Designing a minibinder against a Gemmiger DUF3783 protein

The target was a DUF3783 domain-containing protein from Gemmiger, possibly a single domain of it. Its site comprised a helix, a neighbouring strand and nearby loops.

Target sequence: MKAHIVREPRCVLLWRVGADTPGYDALQRIARANKVQLRCVADGDLGALVGDLCAGRPAPDCAPLLAVPDTPALILSGMRHDNGELSAFLDTLKTAGFAVPVRCMVTPTNKSWTLAQLLMELAREHEAVTGKAEP

Starting binder, 72 residues: MSDIEFIFKRMMRLVFENFPVEDEKELKKGFKKIYKDRIDRYGENEKLKKVKEYFYKNLKEVLKEQEKYLHL

Computed backbone of the complex, before any changes:
Amino acid sequence: MKAHIVREPRCVLLWRVGADTPGYDALQRIARANKVQLRCVADGDLGALVGDLCAGRPAPDCAPLLAVPDTPALILSGMRHDNGELSAFLDTLKTAGFAVPVRCMVTPTNKSWTLAQLLMELAREHEAVTGKAEP
Amino acid sequence: MSDIEFIFKRMMRLVFENFPVEDEKELKKGFKKIYKDRIDRYGENEKLKKVKEYFYKNLKEVLKEQEKYLHL
């Protein structure tokens, strides 16, 4: 039986990425061209499940008890990596001058994590690869 | 757990969650894409190079143990 890839809503959660981020206008244009919803997330969203945030479902506003990195990140949902769609989207952003280095795919595993858990896991990977904590 | 082992386990989970892997050809294709994502983010890196070497050395066993990586 062939493995089934679960489809998620087509969106990008934006952590510490907004109008003051270099290339933000290009991000908006490219997301619109690809029918990708951009959703800004903030400290009040840290306790929400990643899958709920991607779907635009209401989530409780909660204060974080954990220090999470302030490093900008894109959390990408609904674009397929196996057929090149995700790679093409990211390459288009890079060519247009939008360069946020922390990028994470939403998966069946991490859609059930809180946003805080996801951000901490990304920090763990960065430290393991580079030997340095994220700023 | 060593940094190499941690990185490898994370990358294999991403491969198996994002690519329909049924054989070695598909496993290698998925790994190459996930590896490229890491090189794009971190640049050339000795730990990533060692992870790649380990992957190709152990490819047949990784394929047989797919479920192990989905539950890490």
């Amino acid at each position: 039986m062939k493995a089934h890839i679960v489809r998620e809503p087509r969106c990008v959660l934006l952590w510490r990425v907004g109008a003051d981020t270099p290339g933000y206008d290009a991000l908006q244009r490219i997301a619109r061209a690809n029918k990708v919803q951009l959703r800004c997330v903030a400290d009040g969203d840290l306790g929400a499940l990643v899958g709920d945030l991607c779907a635009g479902r209401p989530a409780p506003d909660c204060a974080p008890l954990l220090a999470v990195p302030d490093t900008p990140a894109l959390i990408l949902s609904g674009m397929r990596h196996d057929n090149g769609e995700l790679s093409a989207f990211l390459d288009t952003l890079k060519t247009a001058g939008f360069a946020v280095p922390v990028r994470c795919m939403v998966t069946p595993t991490n859609k059930s994590w809180t946003l805080a858990q996801l951000l901490m896991e990304l920090a763990r990977e960065h430290e393991a690869v580079t030997g340095k904590a994220e700023p | 757990m060593s940094d190499i082992e941690f990185i490898f386990k994370r990358m294999m989970r991403l491969v198996f969650e994002n690519f329909p892997v049924e054989d070695e050809k598909e496993l290698k294709k998925g790994f190459k894409k996930i590896y490229k994502d890491r090189i794009d983010r971190y640049g050339e890196n000795e730990k990533l190079k060692k992870v790649k070497e380990y992957f190709y050395k152990n490819l047949k066993e990784v394929l047989k143990e797919q479920e192990k990586y989905l539950h890490l």

All structures and binding outcomes here were computed, not measured.

Initially, the binder's first two helices met the target helix around E121, E125, A128 and V129. The end of binder helix 1 reached target M105 through T109, and the following loop lay against target H81 and D82.

The first design combined Y42->F in helix 2 with L48->Y in helix 3, and was a far poorer predicted binder. Y42 had hydrogen-bonded to target E125 and packed against H126, V129 and T130, while L48 touched V129. No reliable pose emerged, so the lost hydroxyl and the added bulk could not be told apart as causes.

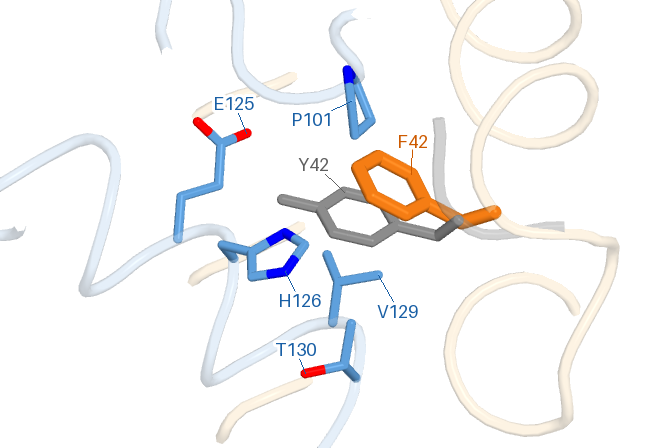
Y42->F near target E125, H126, V129 and T130, with the old side chain gray, the new one orange and target residues blue. Here and below, any dashes link polar atoms that lie close in one sampled model; only those that persist from model to model count as bonds in the text.

L14->D with E17->R, both in helix 1, was expected to hurt badly. L14 had grazed target M105 and T107, and E17 had hydrogen-bonded to T107, T109 and the T109 backbone. The variant's placement was uncertain, but arginine cannot replace a carboxylate as an acceptor, and aspartate would be costly to bury near methionine.

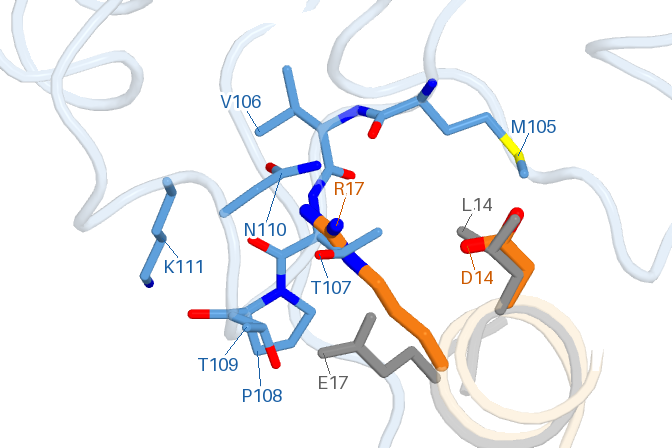
E17->R and L14->D, overlaid on the earlier pose near target M105 through K111.

Pairing E17->R with the loop change E22->M also made the modelled interface deteriorate sharply. Binder E22 had touched only target K2. Again there was no dependable pose, and the shared arginine suggested that the threonine loop needed an acceptor.

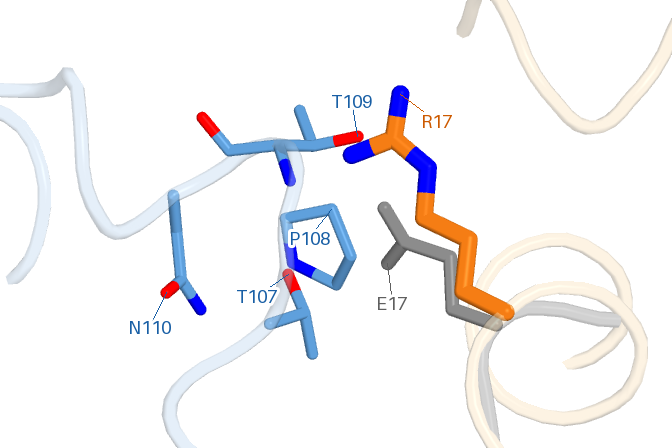
E17->R, overlaid on the earlier pose near target T107 through N110.

E17->Y with F19->Y was expected to reduce affinity greatly. Y17 still packed on target T107 and P108 but made none of the glutamate's hydrogen bonds. Y19 gained one to target H81, apparently too little compensation.

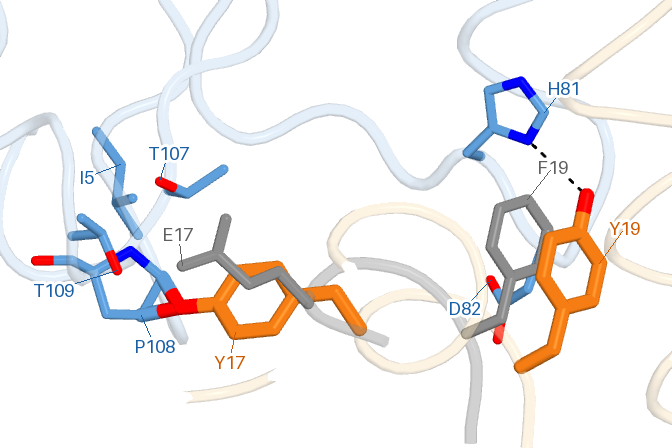
E17->Y and F19->Y with target H81, D82 and T107 through T109.

I7->F in helix 1 and K47->T in helix 3 gave a much poorer predicted binder. Both original residues had touched target V129, with I7 also packing on A128 and K47 bonding to its backbone. The complex could not be placed confidently. A ring may have fitted poorly, or threonine fallen short of the backbone.

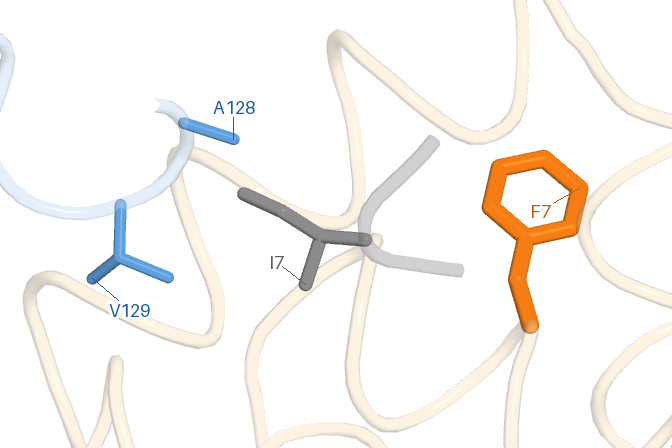
I7->F, overlaid on the earlier pose beside target A128 and V129.

With D23->N in the loop and K33->G in helix 2, the modelled interface improved. Position 23 had no steady target contact either way, and glycine barely reached target H81, where the lysine had packed. These contacts did not explain the gain. Both changes were kept in the best design so far.

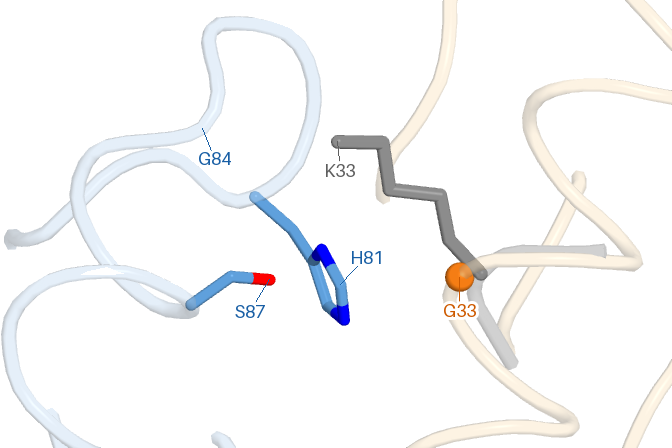
K33->G near target H81, G84 and S87.

On that background, D3->E with F19->Y was expected to hurt. In helix 1, E3 largely lost the aspartate's packing on target A128. Y19 hydrogen-bonded to target H81, while binder D37 gave up its own bond to that histidine and paired with target R103. Hydrogen bonds had been exchanged rather than simply added.

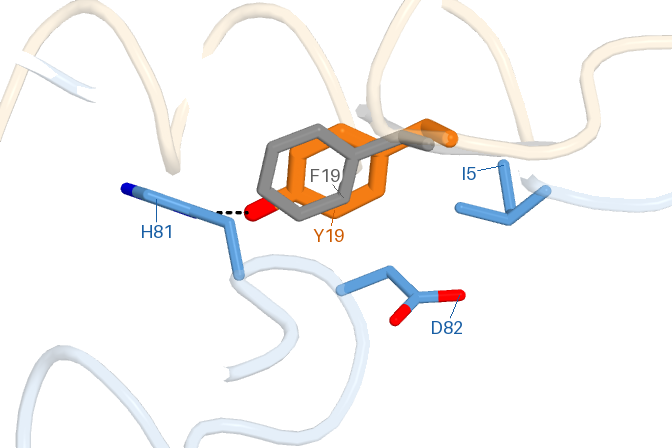
F19->Y beside target I5, H81 and D82.

F16->W with F19->M made the modelled interface much worse. Position 16 stayed off the target, and M19 kept target D82 but lost H81. Binder E17 also lost its bond to the target T109 backbone, so the changes may have shifted this end of helix 1.

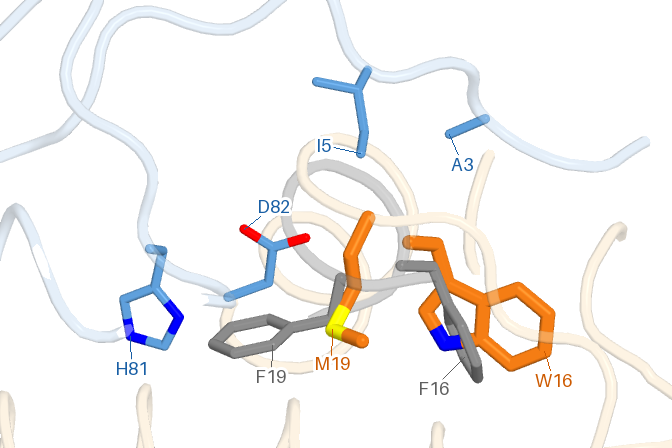
F19->M and F16->W near target A3, I5, H81 and D82.

D3->W and F6->H, both in helix 1, were expected to reduce affinity substantially. D3 and F6 had packed on target A128, and F6 also on R124. With no trustworthy pose, tryptophan's bulk and histidine's polarity both remained suspects.

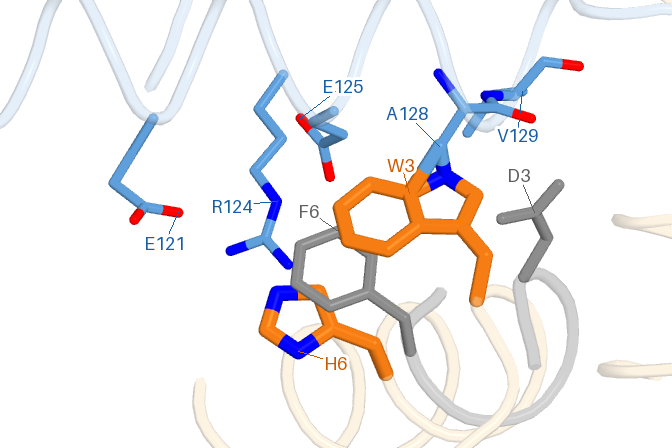
F6->H and D3->W near target E121, R124, E125, A128 and V129.

F6->K with F19->L likewise produced a far poorer predicted binder. It removed the rings lying against target R124 and A128 and against H81 and D82. No pose was convincing, though a lysine near R124 could have added repulsion to the lost packing.

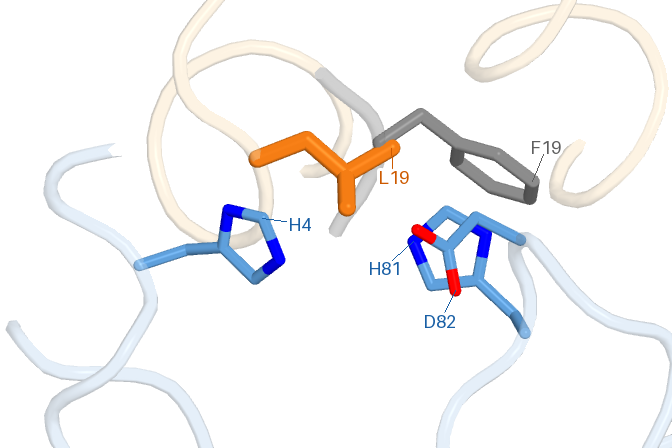
F19->L beside target H4, H81 and D82.

L14->Y with Y54->I in helix 3 was expected to enhance affinity. L14 had packed on target M105 alone, whereas Y14 spanned H81, M105 and T107 and hydrogen-bonded to H81. Position 54 made no steady target contact, so the wider coverage was the likelier explanation, though it was not isolated. This became the best design so far.

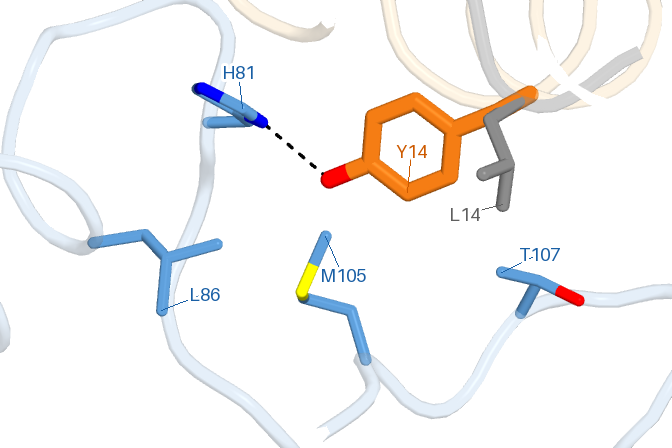
L14->Y among target H81, L86, M105 and T107.

The modelled interface deteriorated with K36->L and D37->S in helix 2. K36 had formed a salt bridge with target D91, and D37 with R103, but neither replacement held a contact. Binder D40 took over R103, seemingly without making up for both lost charge pairs.

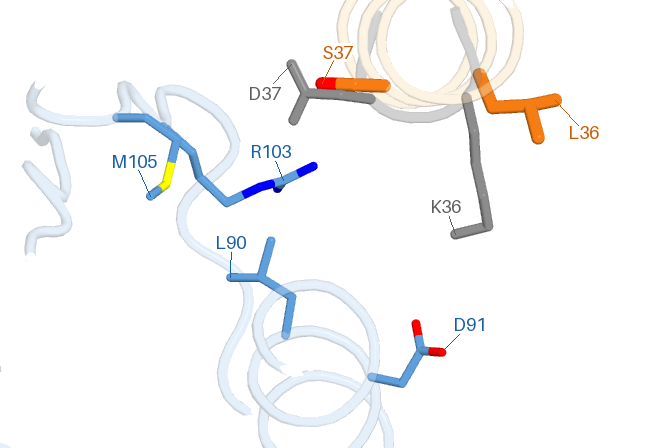
D37->S and K36->L near target L90, D91, R103 and M105.

I7->A with I34->N in helix 2 was expected to hurt considerably. Alanine lost target A128 and hardly reached V129, while N34 lost the isoleucine's light contact with H81 and M105. Binder N45 also lost its bond to the V129 backbone, suggesting looser packing at that end.

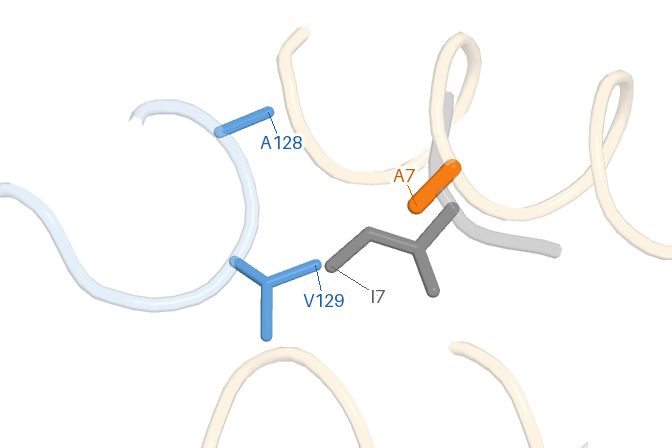
I7->A beside target A128 and V129.

F6->Y with F19->Y was a far poorer predicted binder. Y6 gained a hydrogen bond to target E121 but stopped packing on E125. Y19 lost target H81, and binder P20 lost D82. The added hydroxyls appeared to cost more packing than they repaid.

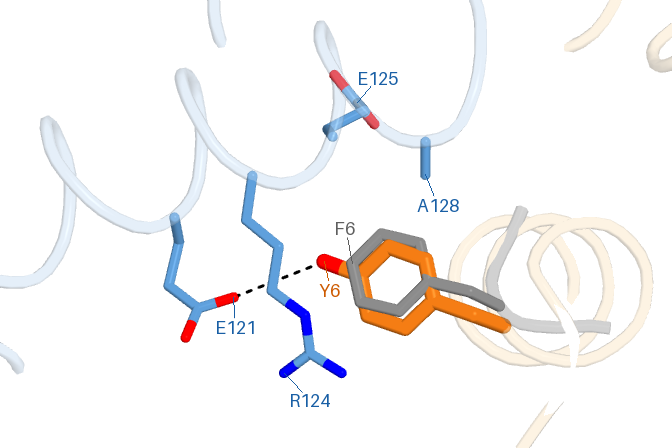
F6->Y near target E121, R124, E125 and A128.

D37->F with R41->K in helix 2 was expected to reduce affinity severely. D37 had paired with target R103, and R41 had linked the R103 backbone to E125. No firm pose remained. Phenylalanine cannot form a salt bridge, and lysine, despite its charge, may not have reproduced arginine's spread of hydrogen bonds.

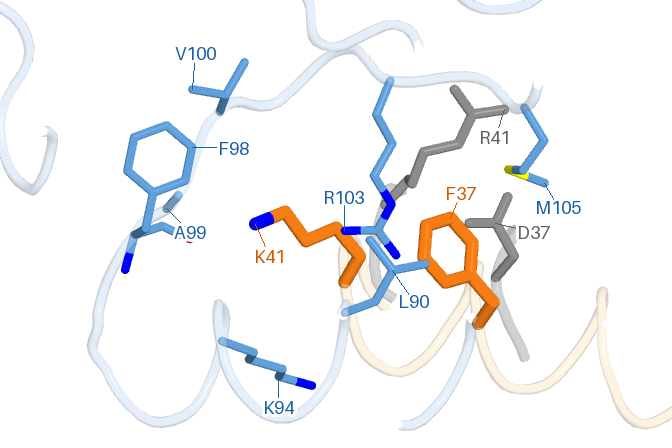
R41->K and D37->F, overlaid on the earlier pose near target L90, K94, R103 and M105.

N18->L in helix 1 with Y42->F improved the modelled interface. N18 had only brushed target D82 and T107, but leucine packed on H81, M105 and T107, as binder Y14 withdrew from H81 and M105. Y42 was no longer hydrogen-bonding to target E125, and F42 preserved its packing. A nonpolar side chain probably suited the M105 patch. The result also cast suspicion on L48->Y in the first design, although the backgrounds differed. Both changes joined the best design so far.

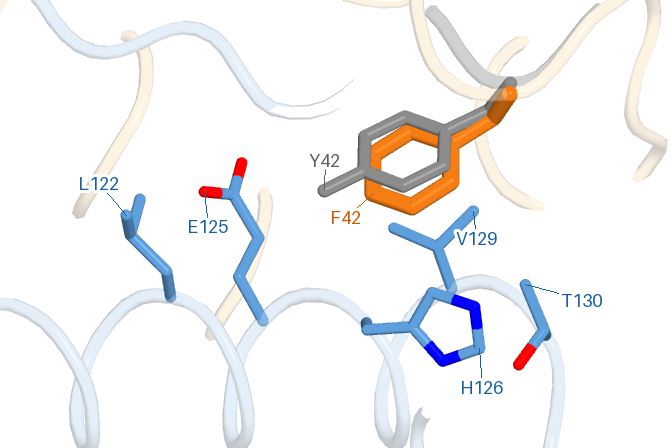
Y42->F against target L122, E125, H126, V129 and T130.

E17->D with L18->F gave a poorer predicted binder. The shorter D17 still hydrogen-bonded to target T107 and T109 but missed the T109 backbone. F18 touched the same residues as leucine, so its bulk brought no new partners, and binder R38 and F42 lost packing on target E125.

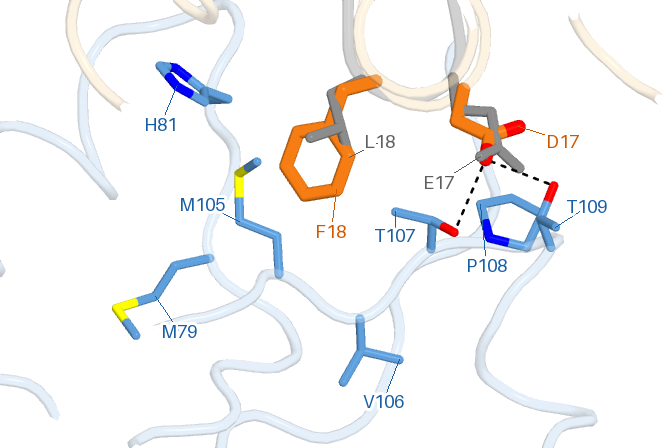
L18->F and E17->D near target H81, M105 and T107 through T109.

The best design overall carried L14->Y, N18->L, D23->N, K33->G, Y42->F and Y54->I. It was a far better predicted binder than the start, with a confidently modelled interface.

Final sequence: MSDIEFIFKRMMRYVFELFPVENEKELKKGFKGIYKDRIDRFGENEKLKKVKEIFYKNLKEVLKEQEKYLHL

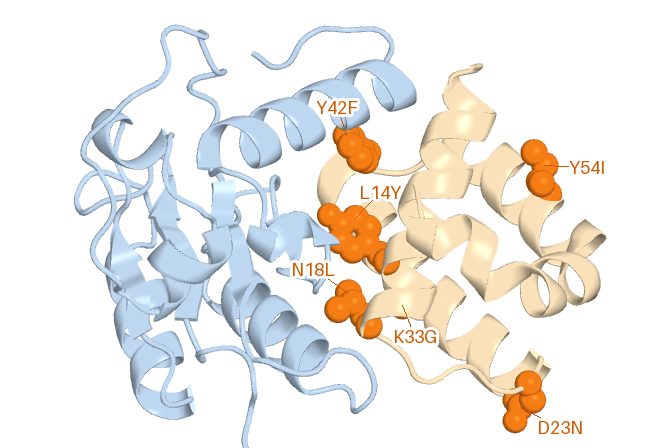
The whole final complex, with the target pale blue, the binder pale orange and side chains that differ from the start as orange spheres.

Because changes always came in pairs, preferences at single positions remain inferences. The predictions favored nonpolar cover on the target helix around A128 and V129, from binder F6, I7, F42 and L48, with K47 bonding to the backbone. Around target H81, D82, M105 and T107 they favored Y14, L18 and F19. They also favored glutamate at binder position 17, with the reach to accept hydrogen bonds from both the threonine side chains and the T109 backbone. Complementary charges completed the modelled interface: binder R10 and R13 at target E121, R38 and R41 at E125, K36 at D91, and D37 or D40 at R103.

The predictions argued against shortening E17 or removing its charge, resizing I7, stripping the charges from helix 2, and replacing F6 or F19, even with a tyrosine that offered a new hydrogen bond.